The surface this binder covered on archaeal V-type H+-transporting ATPase subunit F was largely hydrophobic, running across the target's strands, the helices beside them and a loop near its C terminus. All structures and binding outcomes here were predicted by computation, and none was measured in an experiment.

Target sequence: MMKICVLGREEFCTGFRLAGITKVQEVQDQPDFSILHDPEVGILILDEDVFLELPEYRRFELENMVMPTIVVLSTRDSQENLRKMIIQSIGVDLWEKN

Starting binder: DDDEAQVVILLFQVAIKALLKAFKQKKNPRYVFEEVQDLLEILQEREEELSDEDEELPDRLREGRDIVRFVRDYVREAEEKQ

Co-folded model of the target and the binder:
């Protein structure tokens, strides 16, 4: 049913488990990226804290992957940052009231 | 309850970021649309469960869901018109 996997530190992972996501890998030292070869995984949620510790060649590789789609997520992201990202990507401001 | 609601809101951000990344890459986004649909179903179930506990939370969840649907439809329509 769920084709979403999470890789992150303990607190990050705990939050997603509470939301009902079962494919969660807690990263202590180095992430196990063998999950990227699982054809059933379509979206990988990657804790920003883990992402930023990766070597540059790995970060570039992950940013350019199409399948699975890598979503780097920070618990510090604000709704304003999300608004700006949508405007920059598709040119639409969804928070404008019409 | 608050912690759970905050994680649900993060799932909206995941869906939106995944859709926008698929749009930027202009590659077959079928897996992204399928995963976003699964997320929307989870969010709808959580919205129904949480609505009795906090009146403000259902409005925020509904707004997030509407945003995800808009972005999804925009990306799908843009891909179809190419």
């Amino acid at each position: 049913m769920m084709k979403i996997c999470v890789l992150g530190r303990e607190e990050f992972c705990t939050g997603f488990r509470l939301a009902g996501i079962t494919k969660v890998q807690e990263v202590q030292d180095q992430p196990d990226f063998s999950i990227l070869h699982d054809p059933e995984v379509g979206i990988l949620i990657l804790d920003e804290d883990v992402f930023l510790e990766l070597p540059e060649y790995r970060r570039f590789e992950l940013e350019n992957m199409v399948m699975p789609t890598i979503v780097v997520l920070s618990t510090r992201d604000s709704q304003e940052n999300l608004r700006k990202m949508i405007i920059q990507s598709i040119g639409v401001d969804l928070w404008e009231k019409n | 309850d608050d912690d759970e609601a905050q994680v649900v809101i993060l799932l909206f951000q995941v869906a939106i970021k995944a859709l926008l990344k698929a749009f930027k890459q202009k590659k077959n986004p079928r897996y992204v649309f399928e995963e976003v649909q699964d997320l929307l179903e989870i969010l709808q179930e959580r919205e129904e469960e949480l609505s009795d506990e906090d009146e403000e939370l259902p409005d925020r969840l509904r707004e997030g869901r509407d945003i995800v649907r808009f972005v999804r439809d925009y990306v799908r329509e843009a891909e179809e018109k190419q």

The binder's first helix stretched from target G15 and F16, past V71 and L73, to I86 and I90. Its second helix lay against target K3, I4 and I43, and its third against V92, L94 and W95. Each variant was made from the best design so far, called the parent sequence.

## Variant 1: L20N

What L20N produced was far weaker predicted binding. In the first helix, binder L20 had rested against target M85, I86 and S89, so a polar amide probably suited this greasy patch poorly. The variant could not be placed reliably on the target, and leucine stayed.

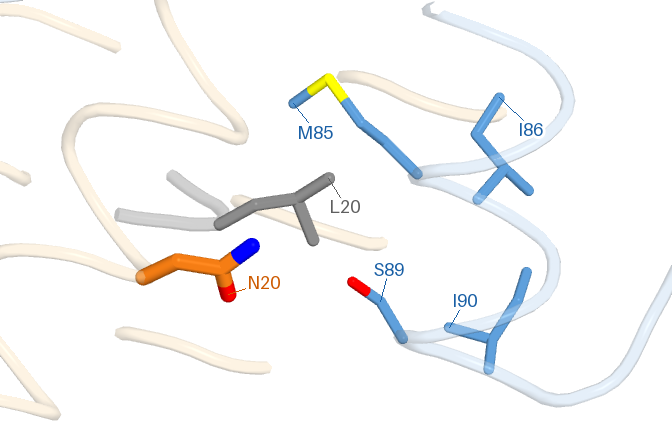
L20N beside target M85, I86, S89 and I90, with the old side chain gray, the new one orange and target residues blue. Dashes in these pictures mark polar contacts in a single prediction; the discussion ignores those that don't recur across predictions.

## Variant 2: K17E

Once the binder acquired K17E, the modelled complex was less stable. Binder K17, in the first helix, had lain along target V71, L73 and M85, hydrogen bonded to the V72 backbone and formed a salt bridge with D77. Glutamate cannot donate that hydrogen bond and might repel D77, although no dependable pose emerged to show this. Lysine was kept.

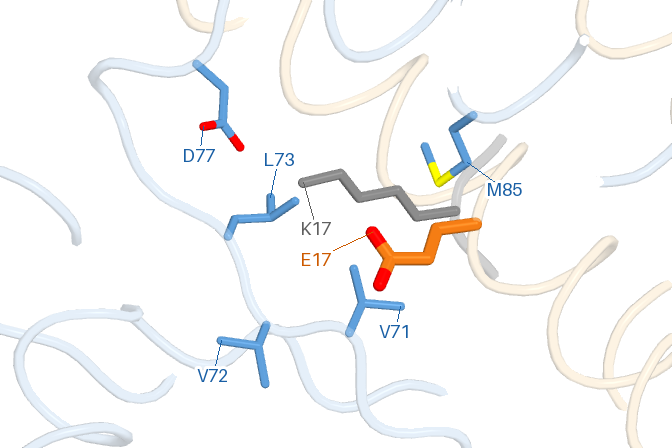
K17E with target V71, V72, L73, D77 and M85.

## Variant 3: L39I+I67R

Predicted affinity after L39I+I67R stood above that of the parent sequence. Binder position 39, in the second helix, touched target I4 with either side chain. In the third helix, R67 kept isoleucine's contacts with target L94 and W95 and added a hydrogen bond to the L94 backbone. That bond may have helped, but neither replacement was tested alone. Both were carried forward.

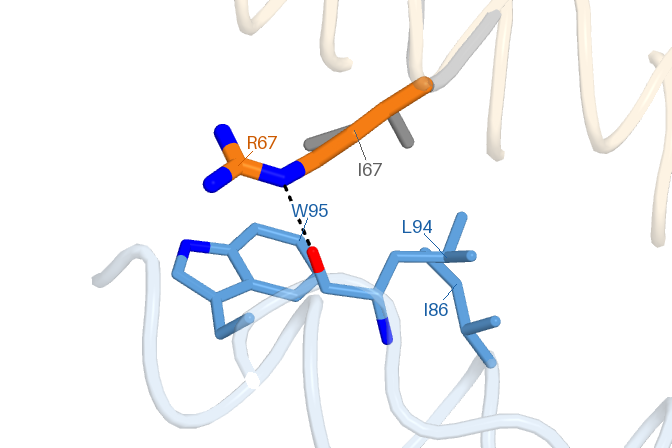
I67R with target I86, L94 and W95.

## Variant 4: V14M+K17E+F70H

The variant carried V14M+K17E+F70H; its predicted binding was greatly diminished. In the parent sequence, V14 had met target I45, K17 had paired with target D77, and F70 in the third helix had covered target V92 and L94. No trustworthy pose was obtained. K17E had already hurt alone, and the larger drop suggested a further cost from the other replacements. None was kept.

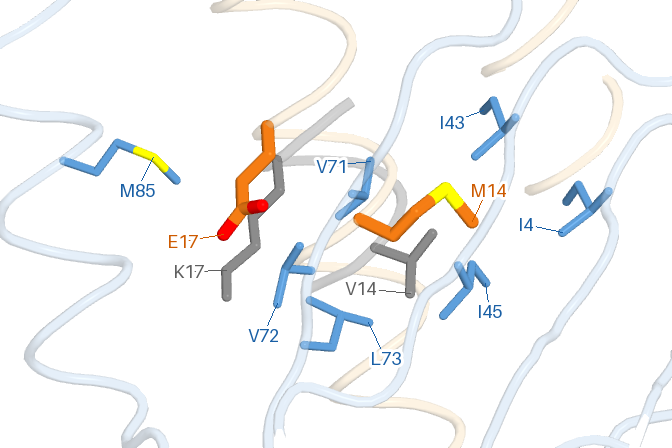
K17E and V14M with target I45, V71, V72, L73 and M85.

## Variant 5: A18L+R67S

With A18L+R67S, computed binding came out weaker than for the parent sequence. Binder A18, in the first helix, had touched target I43, and leucine reached T69 and V71 as well. S67, however, only grazed target L94, giving up the backbone hydrogen bond and W95, while binder K27 lost target V66. These losses may have outweighed the added packing, and the pair was dropped.

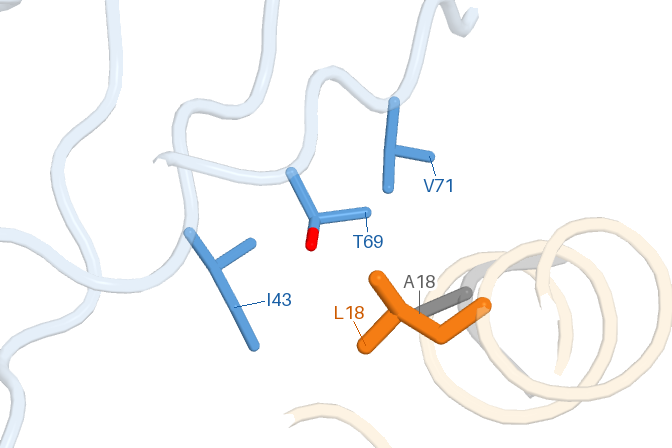
A18L with target I43, T69 and V71.

## Variant 6: F12Y+Q25R+F70D

What F12Y+Q25R+F70D produced was essentially unaltered predicted binding. Late in the first helix, R25 hydrogen bonded to the backbone of target E63 and M65, which glutamine had only brushed. Meanwhile binder Y12 kept target L82 but lost W95, D70 kept target L94 but lost V92, and binder R67 lost its hydrogen bond. Gains and losses possibly cancelled, and the parent sequence remained.

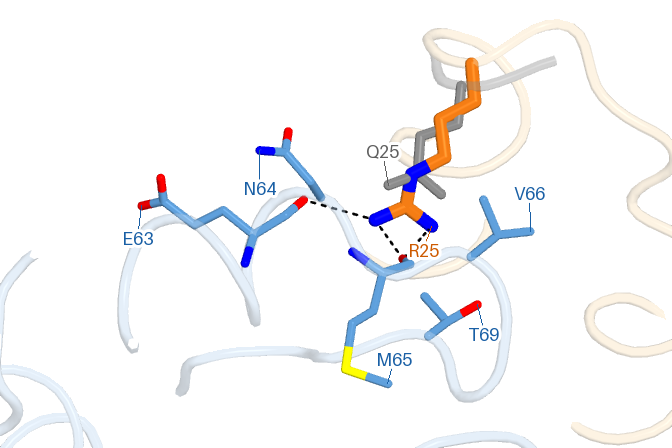
Q25R with target E63, M65 and V66.

## Variant 7: Q6E+I9M+L20M

Once the binder acquired Q6E+I9M+L20M, all in the first helix, the modelled complex was about as stable as before. Positions 6 and 9 lost only marginal contacts with target T75 and Q79. M20 held target M85 and traded I86 and S89 for I90, while binder L10, K17 and F23 shed some packing. Methionine, unlike asparagine, presumably kept the site hydrophobic enough. The set was not adopted.

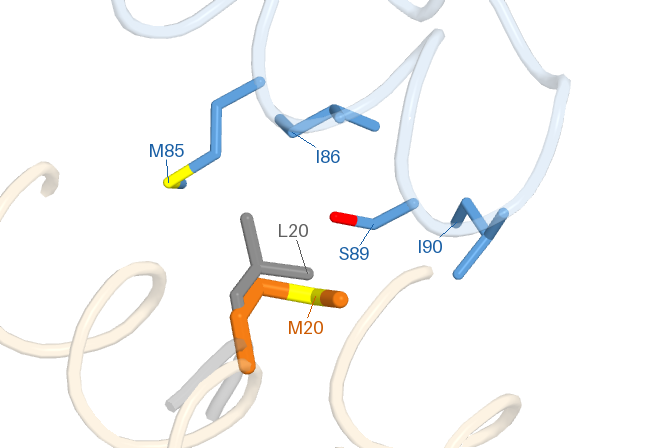
L20M with target M85, I86, S89 and I90.

## Variant 8: E4L

Predicted affinity after E4L stood level with that of the parent sequence. Binder E4, at the start of the first helix, had made no lasting contact, whereas leucine settled against target L18 and A19. Binder V7 lost target A19 at the same time, so the new packing may partly have substituted for the old. The parent sequence was unchanged.

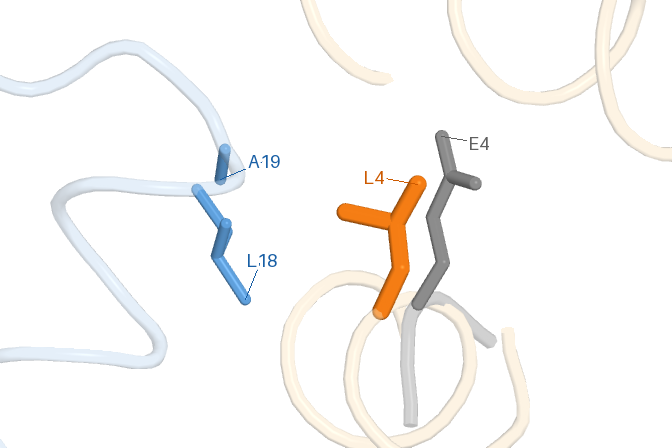
E4L with target L18 and A19.

## Variant 9: Q13M

This variant carried Q13M; its predicted binding was preserved. Midway along the first helix, binder Q13 had leaned on target L82, and methionine lay against L73, D77 and S78 instead. The swap of partners apparently brought no net benefit, and it was not retained.

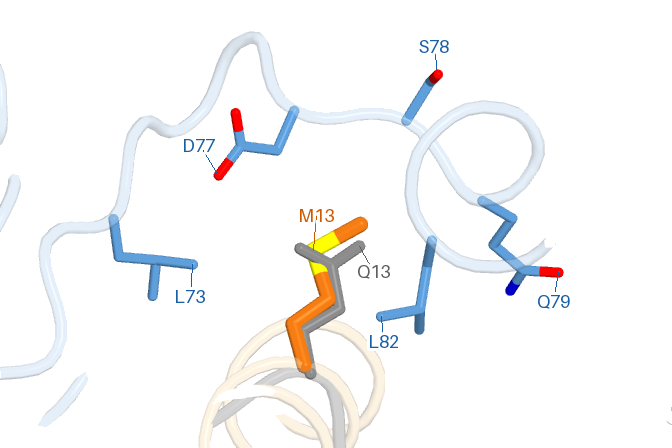
Q13M with target L73, D77, S78 and L82.

## Variant 10: E35L

With E35L, computed binding came out stronger than for the parent sequence. In the second helix, binder E35 had sat among target M2, K3, I4, G42 and I43, hydrogen bonding to the backbone of K3, I4 and G42. Leucine kept the same neighbours without those bonds. Elsewhere, binder F70 gained target I90 and binder V7 lost target A19.

A likely reading is that stripping water from a carboxylate cost more than its hydrogen bonds repaid, whereas leucine fitted the site without that penalty. E35L was carried forward.

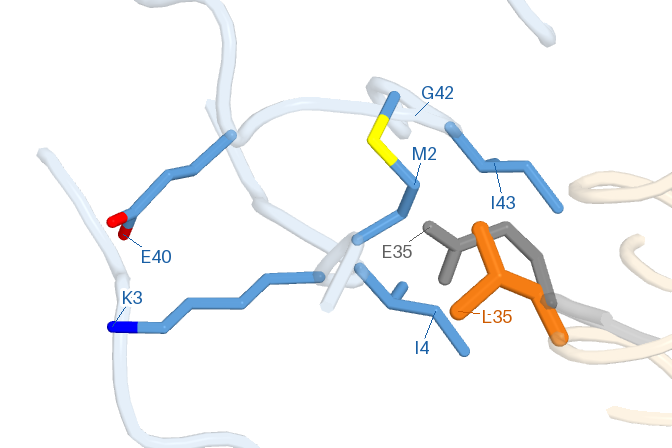
E35L with target M2, K3, I4, G42 and I43.

## Variant 11: F70Y

What F70Y produced was much the same predicted binding. Either ring covered target I90, V92 and L94, so the added hydroxyl seemed to matter little. Binder V7 regained target A19 and binder L10 picked up target F16, with no evident benefit. The parent sequence stayed as it was.

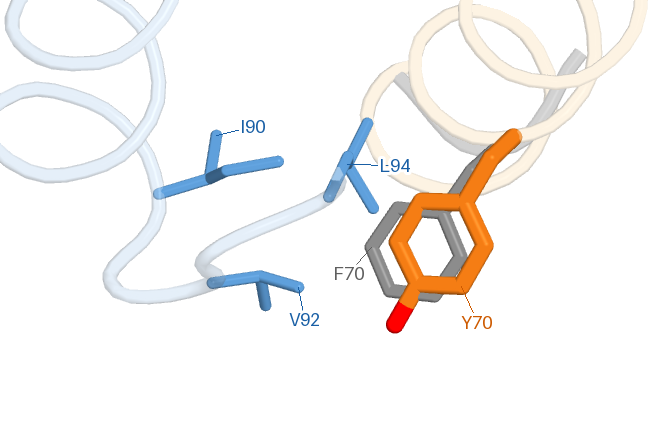
F70Y with target I90, V92 and L94.

## Variant 12: L35I

Once the binder acquired L35I, the modelled complex was less stable. Isoleucine still met target M2, I4, G42 and I43 but lost K3, and binder R46 lost a hydrogen bond to the backbone of target A19. Isoleucine branches closer to the main chain than leucine, which suggested that shape mattered here as well as hydrophobicity. Leucine was kept.

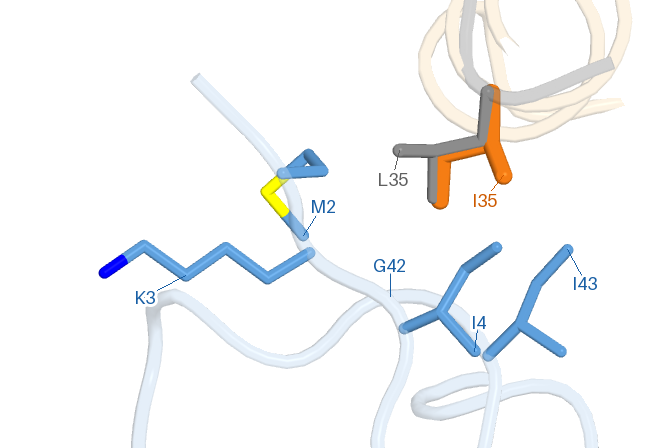
L35I with target M2, K3, I4, G42 and I43.

## Variant 13: Q13E

Predicted affinity after Q13E stood about level with that of the parent sequence. Both side chains touched target L73 and L82. Binder V14 took over from L10 against target L73, while the salt bridge from K17 to target D77 and the hydrogen bond from R46 to target A19 disappeared. Neither polar link therefore looked indispensable. Glutamine stayed.

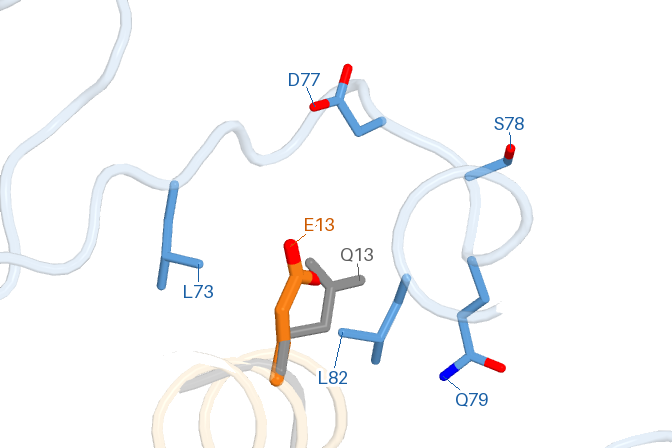
Q13E with target L73, D77 and L82.

## Variant 14: I9T+L11I+F70L

Here the replacements were I9T+L11I+F70L; predicted binding was sharply diminished. Binder position 9 lost its faint touch on target Q79, I11 still met target F16, and L70 held target L94 but let go of I90 and V92. First-helix packing around target F16 also shifted, and binder R46 lost its hydrogen bond. Losing the ring or reshaping position 11 could have contributed, but the contacts did not single out a cause. All were discarded.

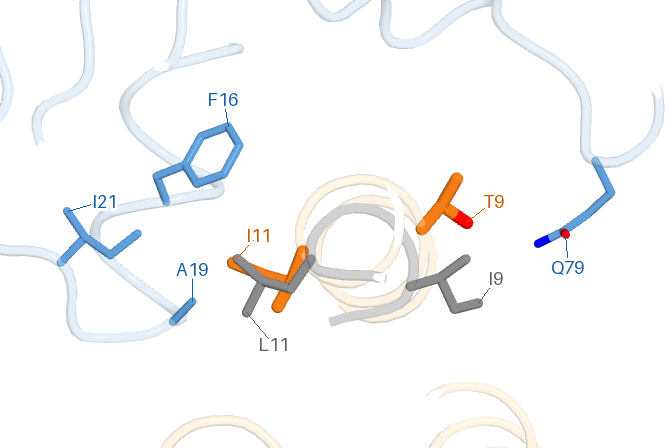
L11I and I9T with target F16, A19, I21 and Q79.

## Variant 15: F23E+V71I

With F23E+V71I, computed binding came out far weaker than for the parent sequence. Binder F23, in the first helix, had covered target I90, whereas glutamate found no steady partner. In the third helix, I71 pressed against target I86 and L94, which valine had only skimmed. Trading a ring for a charge beside a hydrophobic patch was the likelier cause, though crowding by isoleucine could not be excluded. Neither was kept.

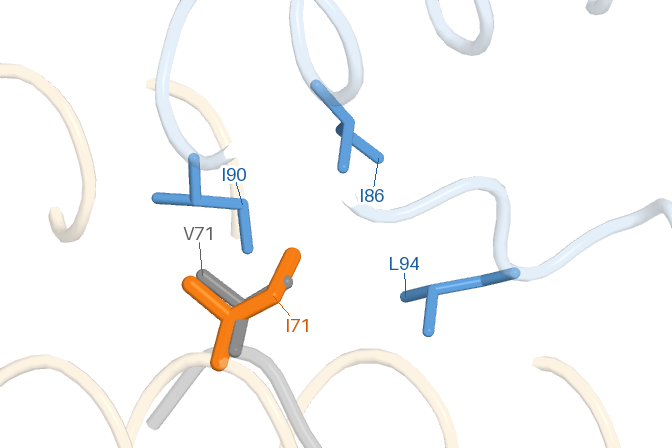
V71I with target I86, I90 and L94.

## Variant 16: E4L+V7A+F70Y

What E4L+V7A+F70Y produced was tighter predicted binding. Binder L4 reached target L18 and A19, the smaller A7 kept target G15 and F16, and Y70 held target V92 and L94 but lost I90. Binder Q6, L10 and V14 gained target T75, F16 and L73 respectively, while L10 lost target L73 and K21 lost target T69.

E4L and F70Y had each been neutral alone, E4L in an earlier parent sequence. Alanine may have let the first helix settle differently alongside L4, but V7A was never tested separately. All three were kept.

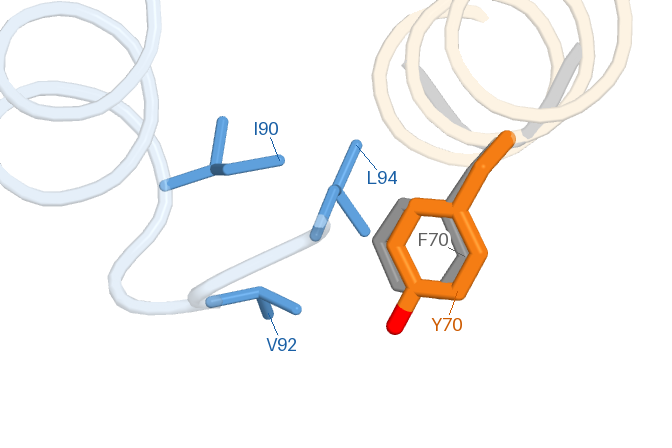
F70Y with target I90, V92 and L94.

## The final design and what this target wants

The best design combined E4L+V7A+E35L+L39I+I67R+F70Y. It was predicted to bind far better than the starting binder, with a confidently modelled interface.

Final binder: DDDLAQAVILLFQVAIKALLKAFKQKKNPRYVFELVQDILEILQEREEELSDEDEELPDRLREGRDRVRYVRDYVREAEEKQ

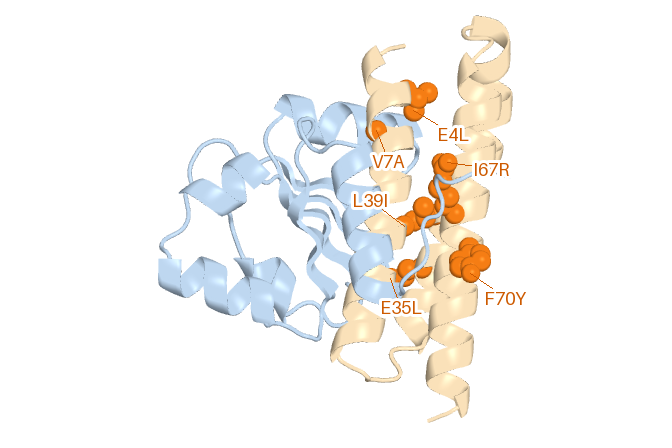
The whole final complex, with the target pale blue, the binder pale orange and side chains that differ from the start as orange spheres.

The predictions favored a mostly hydrophobic first helix, with binder L10 and L11 on target F16, V14 on target I45 and L73, leucine or methionine at position 20 against target M85, and probably F23 over target I90. They preferred lysine at position 17, apparently for more than its salt bridge. Leucine at 4 and alanine at 7 were favored as part of a set with Y70.

In the binder's second helix, the clearest preference was for leucine at 35, against target M2, K3, I4, G42 and I43. In the third, the predictions favored arginine at 67, introduced together with I39, reaching target L94 and W95. Phenylalanine and tyrosine served equally at 70, although aspartate was tolerated in one combination, so a ring was not strictly required.

The binder replacements to avoid, on these predictions, were asparagine at 20, glutamate at 17, and glutamate or isoleucine in place of leucine at 35. Glutamate at 23, serine at 67 and the set I9T+L11I+F70L were also suspect, though only on the evidence of combined replacements.